# A minibinder against a cyanobacterial DUF4325 protein

The target was a DUF4325 domain-containing protein from Cyanophyceae, possibly represented here by only one domain. Its binding site combined loops bearing acidic and aliphatic side chains with helices that mixed nonpolar and charged residues.

Target sequence: MNFLTTLTTNNTDSITLSITEIIDDNLCITCEAGQQVFEAIAAAFREGKSVVLSFKDCEDFTRAFLSEGIAQLYEYFSEEQIRNSLSIVDIDPEDAEYIEDVIYWRRRYLEDPERFKEAAKESLCAEDDDE

Starting minibinder, 94 residues: GVIKVNRSQFLKLLKKDLFSDESKELVFEVDGHEITVTVDKENDTATVIVKSLDYPGYELMNKTFPASEDSENPPEELLDMIDVALMLIAVPFN

Predicted starting complex, target first:
């Protein structure tokens, strides 16, 4: 539970962001939609605000959306800042676990991007004899 | 043309096509997703599109980038984007 139990903020300036209002869609499918959410959160963080991110009215969301919208934050902000400044609401425990898994996979990629590249490159370049 | 092969064959054909003067579109399927790689030799670009078969009206990812030619290596940008595509659809690291 790295982010779902964050109850403490370092300031009183907090905003609530509605995913479906940001992307104008109840289906949270694409990286482009995720990027809109990411940019809204990042903008608030750069202004020193905390964010409450609401999944209210989301009918479904994909790993691609979650990776670009939420997990991407770890490329620009520390885990401590995210934990202190981001709260996620209006999800059930199974969806919360799904989001944590998406964050875990992206963070693994960020910790060793060459590992992912080497695995993909071996698949591309290993064994030229498929005859 | 459009070719549908397994992942390894798809990437091997892509590598081969980078040595040709023809633009190509290559398609493969993995775990309920469709990844399309388009190589445009006239403009020296490549495009990677990821679609989920569960959401046919949506493109999960659509990225175009310069694809400079290297007769010995795939463009690094293309490898980066394939790696991102595999991460987005959660293909296991191994």
């Amino acid at each position: 539970m790295n982010f779902l139990t964050t109850l403490t903020t370092n300031n009183t300036d907090s905003i609530t962001l509605s995913i479906t209002e940001i992307i104008d869609d109840n289906l949270c499918i694409t990286c482009e939609a995720g990027q809109q959410v990411f940019e809204a959160i990042a903008a608030a963080f750069r202004e020193g605000k905390s964010v409450v991110l609401s999944f209210k009215d989301c009918e479904d969301f994909t790993r691609a959306f979650l990776s670009e919208g939420i997990a991407q934050l770890y490329e620009y902000f520390s885990e401590e800042q995210i934990r202190n400044s981001l709260s996620i609401v209006d999800i059930d425990p199974e969806d919360a676990e799904y989001i944590e898994d998406v964050i875990y996979w992206r963070r693994r990629y960020l910790e060793d991007p060459e590992r992912f590249k080497e695995a993909a490159k071996e698949s591309l370049c290993a064994e030229d004899d498929d005859e | 043309g459009v070719i549908k092969v397994n992942r390894s064959q798809f990437l091997k054909l892509l590598k081969k096509d980078l040595f040709s003067d023809e633009s190509k579109e290559l398609v493969f399927e993995v775990d309920g997703h469709e990844i399309t790689v388009t190589v445009d030799k006239e403009n020296d670009t490549a495009t990677v599109i990821v679609k989920s078969l569960d959401y046919p009206g949506y493109e999960l990812m659509n990225k175009t980038f310069p694809a400079s030619e290297d007769s010995e290596n795939p463009p690094e940008e293309l490898l980066d984007m394939i790696d991102v595509a595999l991460m987005l659809i959660a293909v296991p690291f191994n």

All structures and binding outcomes were computed, not measured. Each step was compared with the working design, the best variant up to that point, and only improvements were carried forward.

## Step 1: I89Y

Binder I89, in helix 2, had no steady contact with the target. Its mutation to tyrosine was predicted to stabilize the complex and was kept. Y89 lay against target C31, A64, S67 and E68 and hydrogen-bonded to E68, suggesting that the longer side chain reached unused surface. The binder also shifted: among other changes, its V84 and L88 met target Y109, while its D80 lost a salt bridge to target K117.

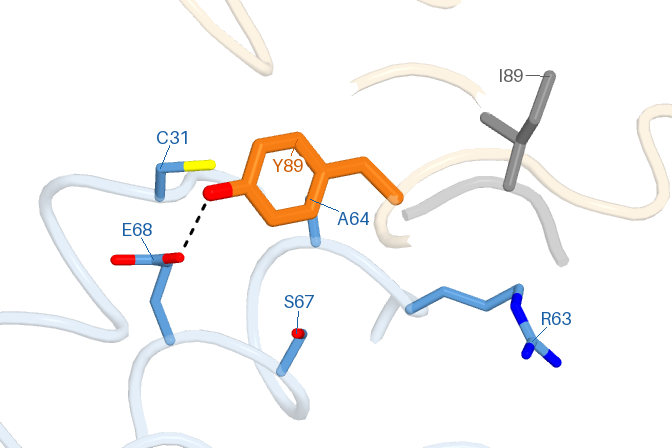
I89Y beside target C31, A64, S67 and E68, with the old side chain gray, the new one orange and target residues blue. Only one of the repeated predictions is pictured each time, with dashes for its possible hydrogen bonds; some don't hold up in repeat predictions, and the text doesn't count them.

## Step 2: S8H+Y89E

Binder S8, in helix 1, grazed target L124 and E127, while Y89 bonded to target E68. The pair was predicted to destabilize the complex severely, and no reliable pose emerged. Glutamate may have been repelled by E68, although a cost from histidine could not be excluded.

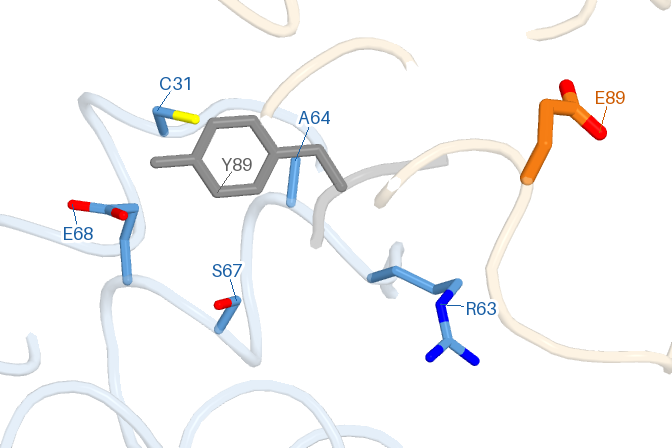
Y89E laid onto the earlier pose, near target C31, A64 and E68.

## Step 3: E76D+Y89H

In helix 2, binder E76 had no consistent partner, whereas Y89 covered the patch around target A64. Together these mutations were predicted to destabilize the complex. D76 remained unengaged. H89 touched target C31 and A64, with a backbone hydrogen bond to A64, but the smaller ring apparently fell short of S67 and E68.

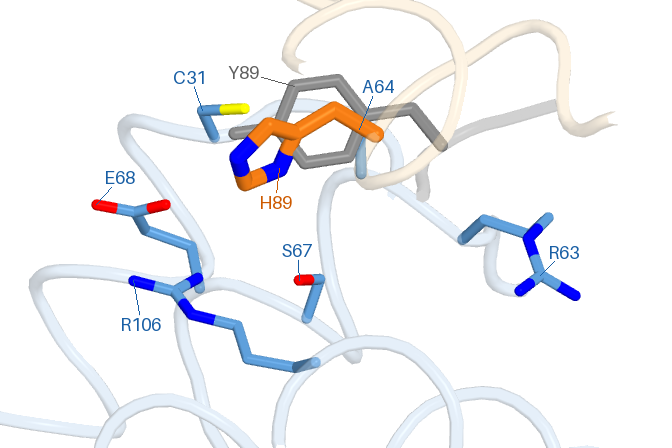
Y89H near target C31, A64, S67 and E68.

## Step 4: L60F

Binder L60, in strand 4, rested on target I29 and paired its backbone with that of C31. Phenylalanine was predicted to be strongly destabilizing. It kept these interactions and added target T62, so the contacts did not explain the loss.

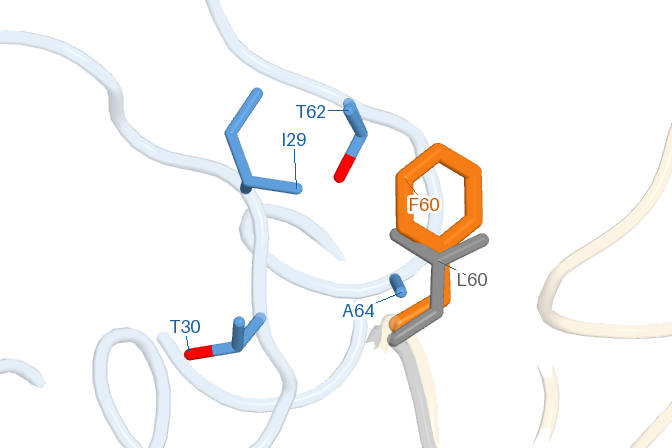
L60F among target I29, T30, T62 and A64.

## Step 5: Y58W

Binder loop residue Y58 hydrogen-bonded to target D25 and nestled against L27, I29 and T30. A large destabilization was predicted for tryptophan, and the binder could not be placed with confidence. The bulkier indole, lacking tyrosine's hydroxyl, probably suited this target loop poorly.

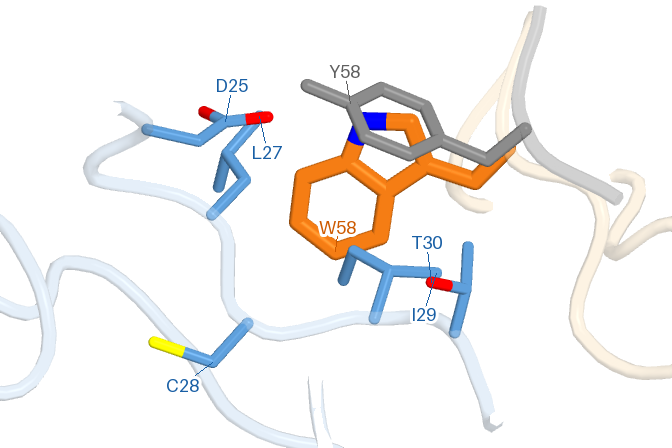
Y58W laid onto the earlier pose, beside target D25, L27, I29 and T30.

## Step 6: L11I+V84G

Binder L11, in helix 1, touched target L124, and V84, in helix 2, touched target Y109 and F116. The combination was predicted to destabilize the complex greatly. Neither replacement held a steady contact. Lost nonpolar packing at either position could have been responsible, and glycine may also have loosened the helix.

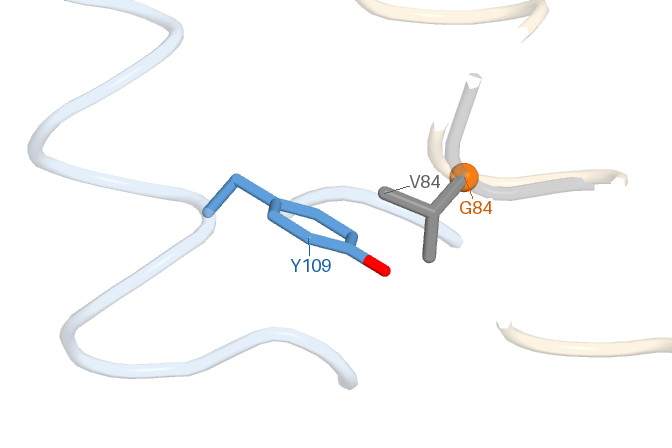
V84G near target Y109, with the old binder laid onto the new pose.

## Step 7: M87S

From helix 2, binder M87 leaned on target F116. Serine was predicted to destabilize the complex. It still touched F116, but a small polar group presumably covered the aromatic ring less well.

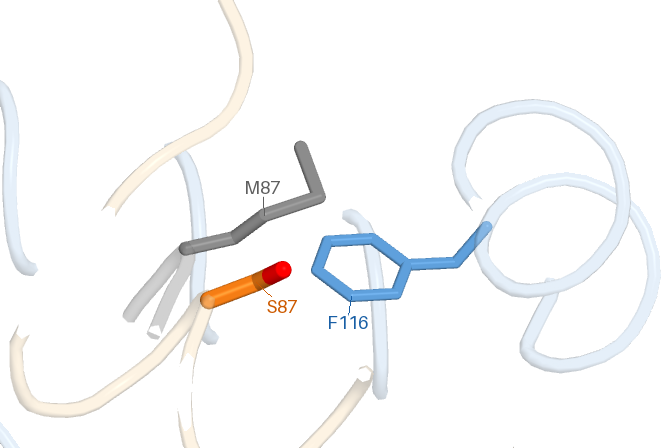
M87S beside target F116.

## Step 8: L88D+Y89L

Binder L88 lay against target R106 and Y109, while its neighbor Y89 spanned target C31, A64, S67 and E68. The predicted effect of changing both was destabilizing. In a shifted pose, D88 hydrogen-bonded to target S67 and L89 only brushed A64. The new bond probably did not repay the lost packing.

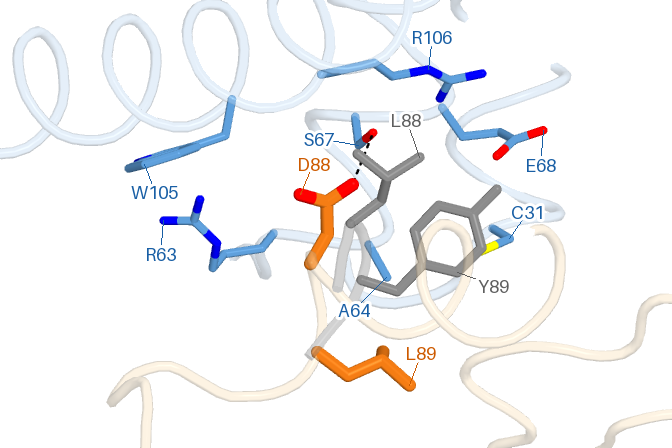
L88D+Y89L with target A64, S67, E68 and R106.

## Step 9: L88Y

Here binder L88, the partner of target R106 and Y109, changed alone. Tyrosine was predicted to destabilize the complex sharply. It retained R106 but lost Y109, perhaps because a rigid ring could not settle where leucine had.

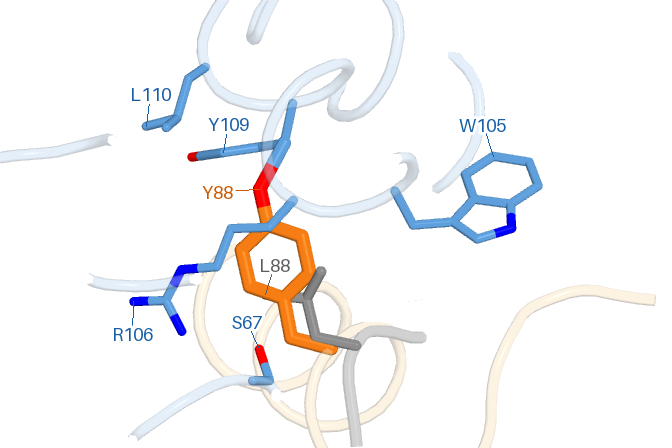
L88Y near target W105, R106 and Y109.

## Step 10: M61L+Y89L

Binder M61, in strand 4, shared target C31 with binder Y89, which also reached target A64, S67 and E68. Leucine at both positions was predicted to be highly destabilizing. L61 still touched C31, but L89 kept only A64, and binder Y55 lost its packing against target D60. Removing the tyrosine plausibly contributed, although the mutations were not tested separately.

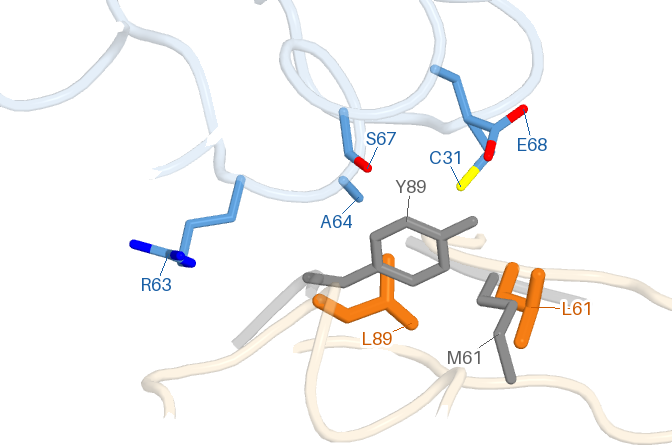
M61L+Y89L around target C31, A64, S67 and E68.

## Step 11: L11W

Binder L11 made a leucine-to-leucine contact with target L124. Tryptophan was predicted to destabilize the complex markedly. W11 still touched L124, so the contacts offered no clear cause, though its bulk may have been hard to accommodate.

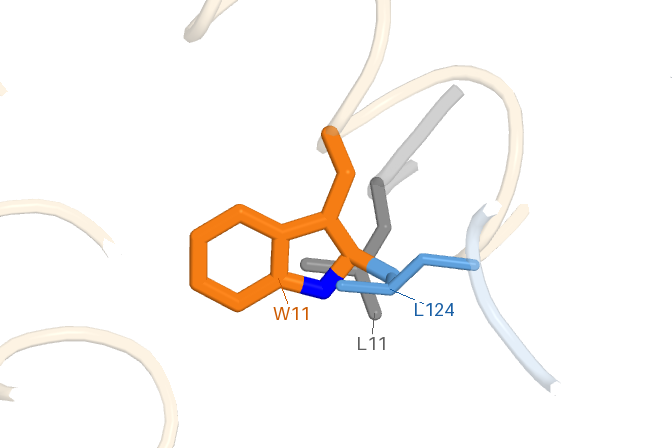
L11W beside target L124.

## Step 12: D83V+L88M

In helix 2, binder D83 sat against target A120, and L88 against target R106 and Y109. This pair was predicted to stabilize the complex and entered the working design. V83 touched both A120 and target L124. M88 kept leucine's partners and added target W105 and F116, while binder positions 87 and 88 gained backbone hydrogen bonds to target R63. Removing a charge from a nonpolar patch, adding a flexible side chain, or both may have helped.

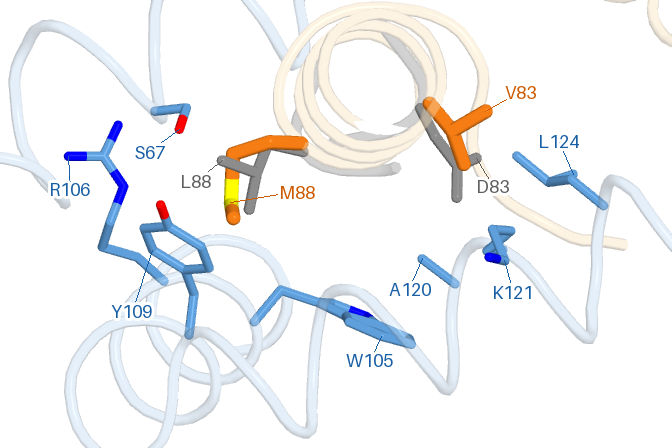
D83V+L88M with target W105, R106, Y109, A120 and L124.

## Step 13: L11I+Y55S

Binder L11 touched target L124, while loop residue Y55 lay on target I29 and hydrogen-bonded to D60. Destabilization was predicted for the double mutation. I11 kept its contact, but S55 scarcely reached I29. Binder Y58 also lost its bond to target D25, and V83 parted from target A120. The missing ring may have supported the loop, though its effect was not isolated.

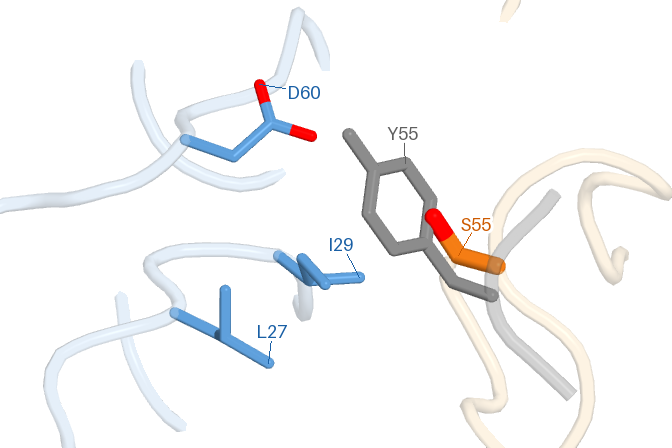
Y55S near target L27, I29 and D60.

## Step 14: A90M

Binder A90, at the end of helix 2, made only glancing contact with target R63. Methionine left predicted stability about unchanged and was not kept. It too merely grazed R63, suggesting that the extra length found little to hold. Hydrogen bonds from binder M87 and M88 to R63, and from Y89 to target R106, disappeared without evident cost.

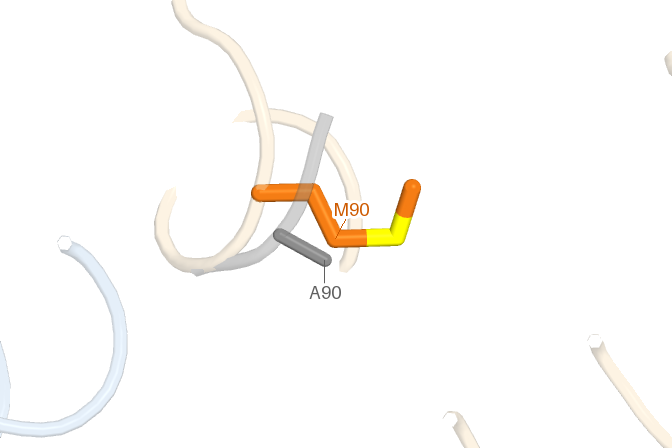
A90M, with no target residue close enough to be drawn.

## Step 15: V91F

Binder V91, in the loop after helix 2, had no persistent target contact. Phenylalanine was predicted to stabilize the complex and joined the working design. F91 reached target L124, and binder F93 gained contact with target A119. The larger side chain probably extended the nonpolar cover over this target helix.

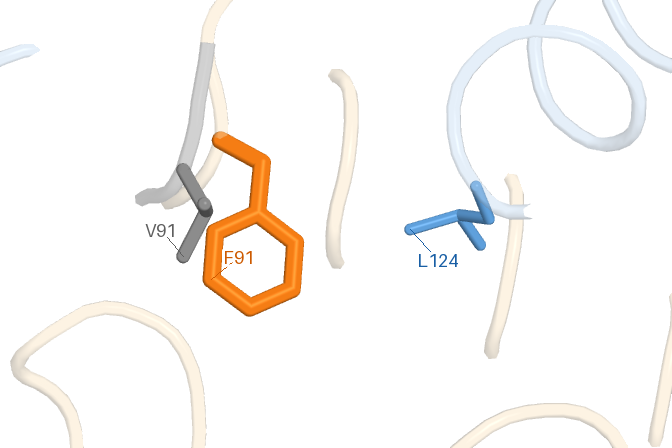
V91F beside target L124.

## Step 16: M88L

Binder M88 touched target R106, Y109 and F116 and made a backbone hydrogen bond to R63. Restoring leucine was predicted to be roughly neutral, so methionine stayed. L88 had the same packing partners, with its backbone bond now going to target S67. This hinted that D83V had mattered more in step 12, although F91 had since been added.

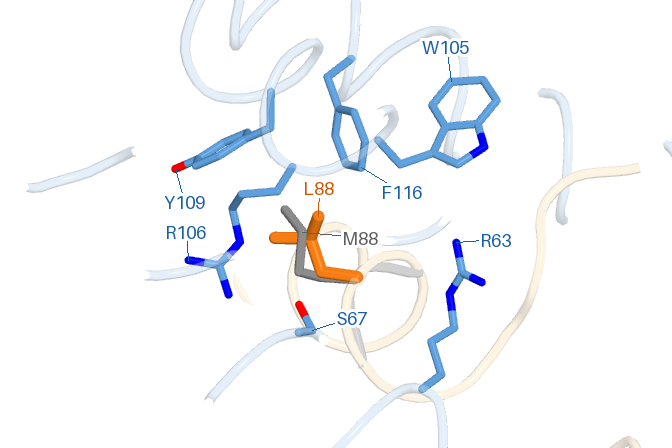
M88L among target R63, S67, R106, Y109 and F116.

## The final design and the target's preferences

The best design carried D83V+L88M+I89Y+V91F. With a confidently modelled interface, it was predicted to form a far more stable complex than the starting design.

Final sequence: GVIKVNRSQFLKLLKKDLFSDESKELVFEVDGHEITVTVDKENDTATVIVKSLDYPGYELMNKTFPASEDSENPPEELLDMIVVALMMYAFPFN

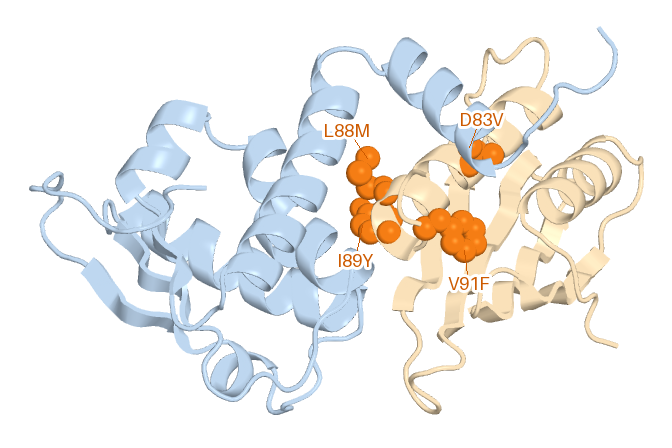
The final complex, with the target pale blue, the binder pale orange and side chains that differ from the start as orange spheres.

Against the target's helices, the predictions favored a broad nonpolar face built around binder helix 2. It had valines at 83 and 84, methionine at 87 and methionine or leucine at 88, together covering target Y109, F116, A120 and L124. Binder L11, F91 and the unvaried F93 extended this face, while position 90 accepted either alanine or methionine. At binder position 89, tyrosine fared best, offering a ring to target C31 and A64 and a hydrogen bond to E68.

Against the target's loops, the predictions favored binder Y55 and Y58, which combined packing on target I29 with hydrogen bonds to D60 and D25, respectively. Nearby, binder L60 paired its backbone with target C31.

The predictions disfavored larger aromatics at the already engaged binder positions 11, 58, 60 and 88, as well as variants with acids at 88 or 89 or very small residues at 55, 84 or 87. Aromatic substitutions helped only where the previous side chain had made no steady contact.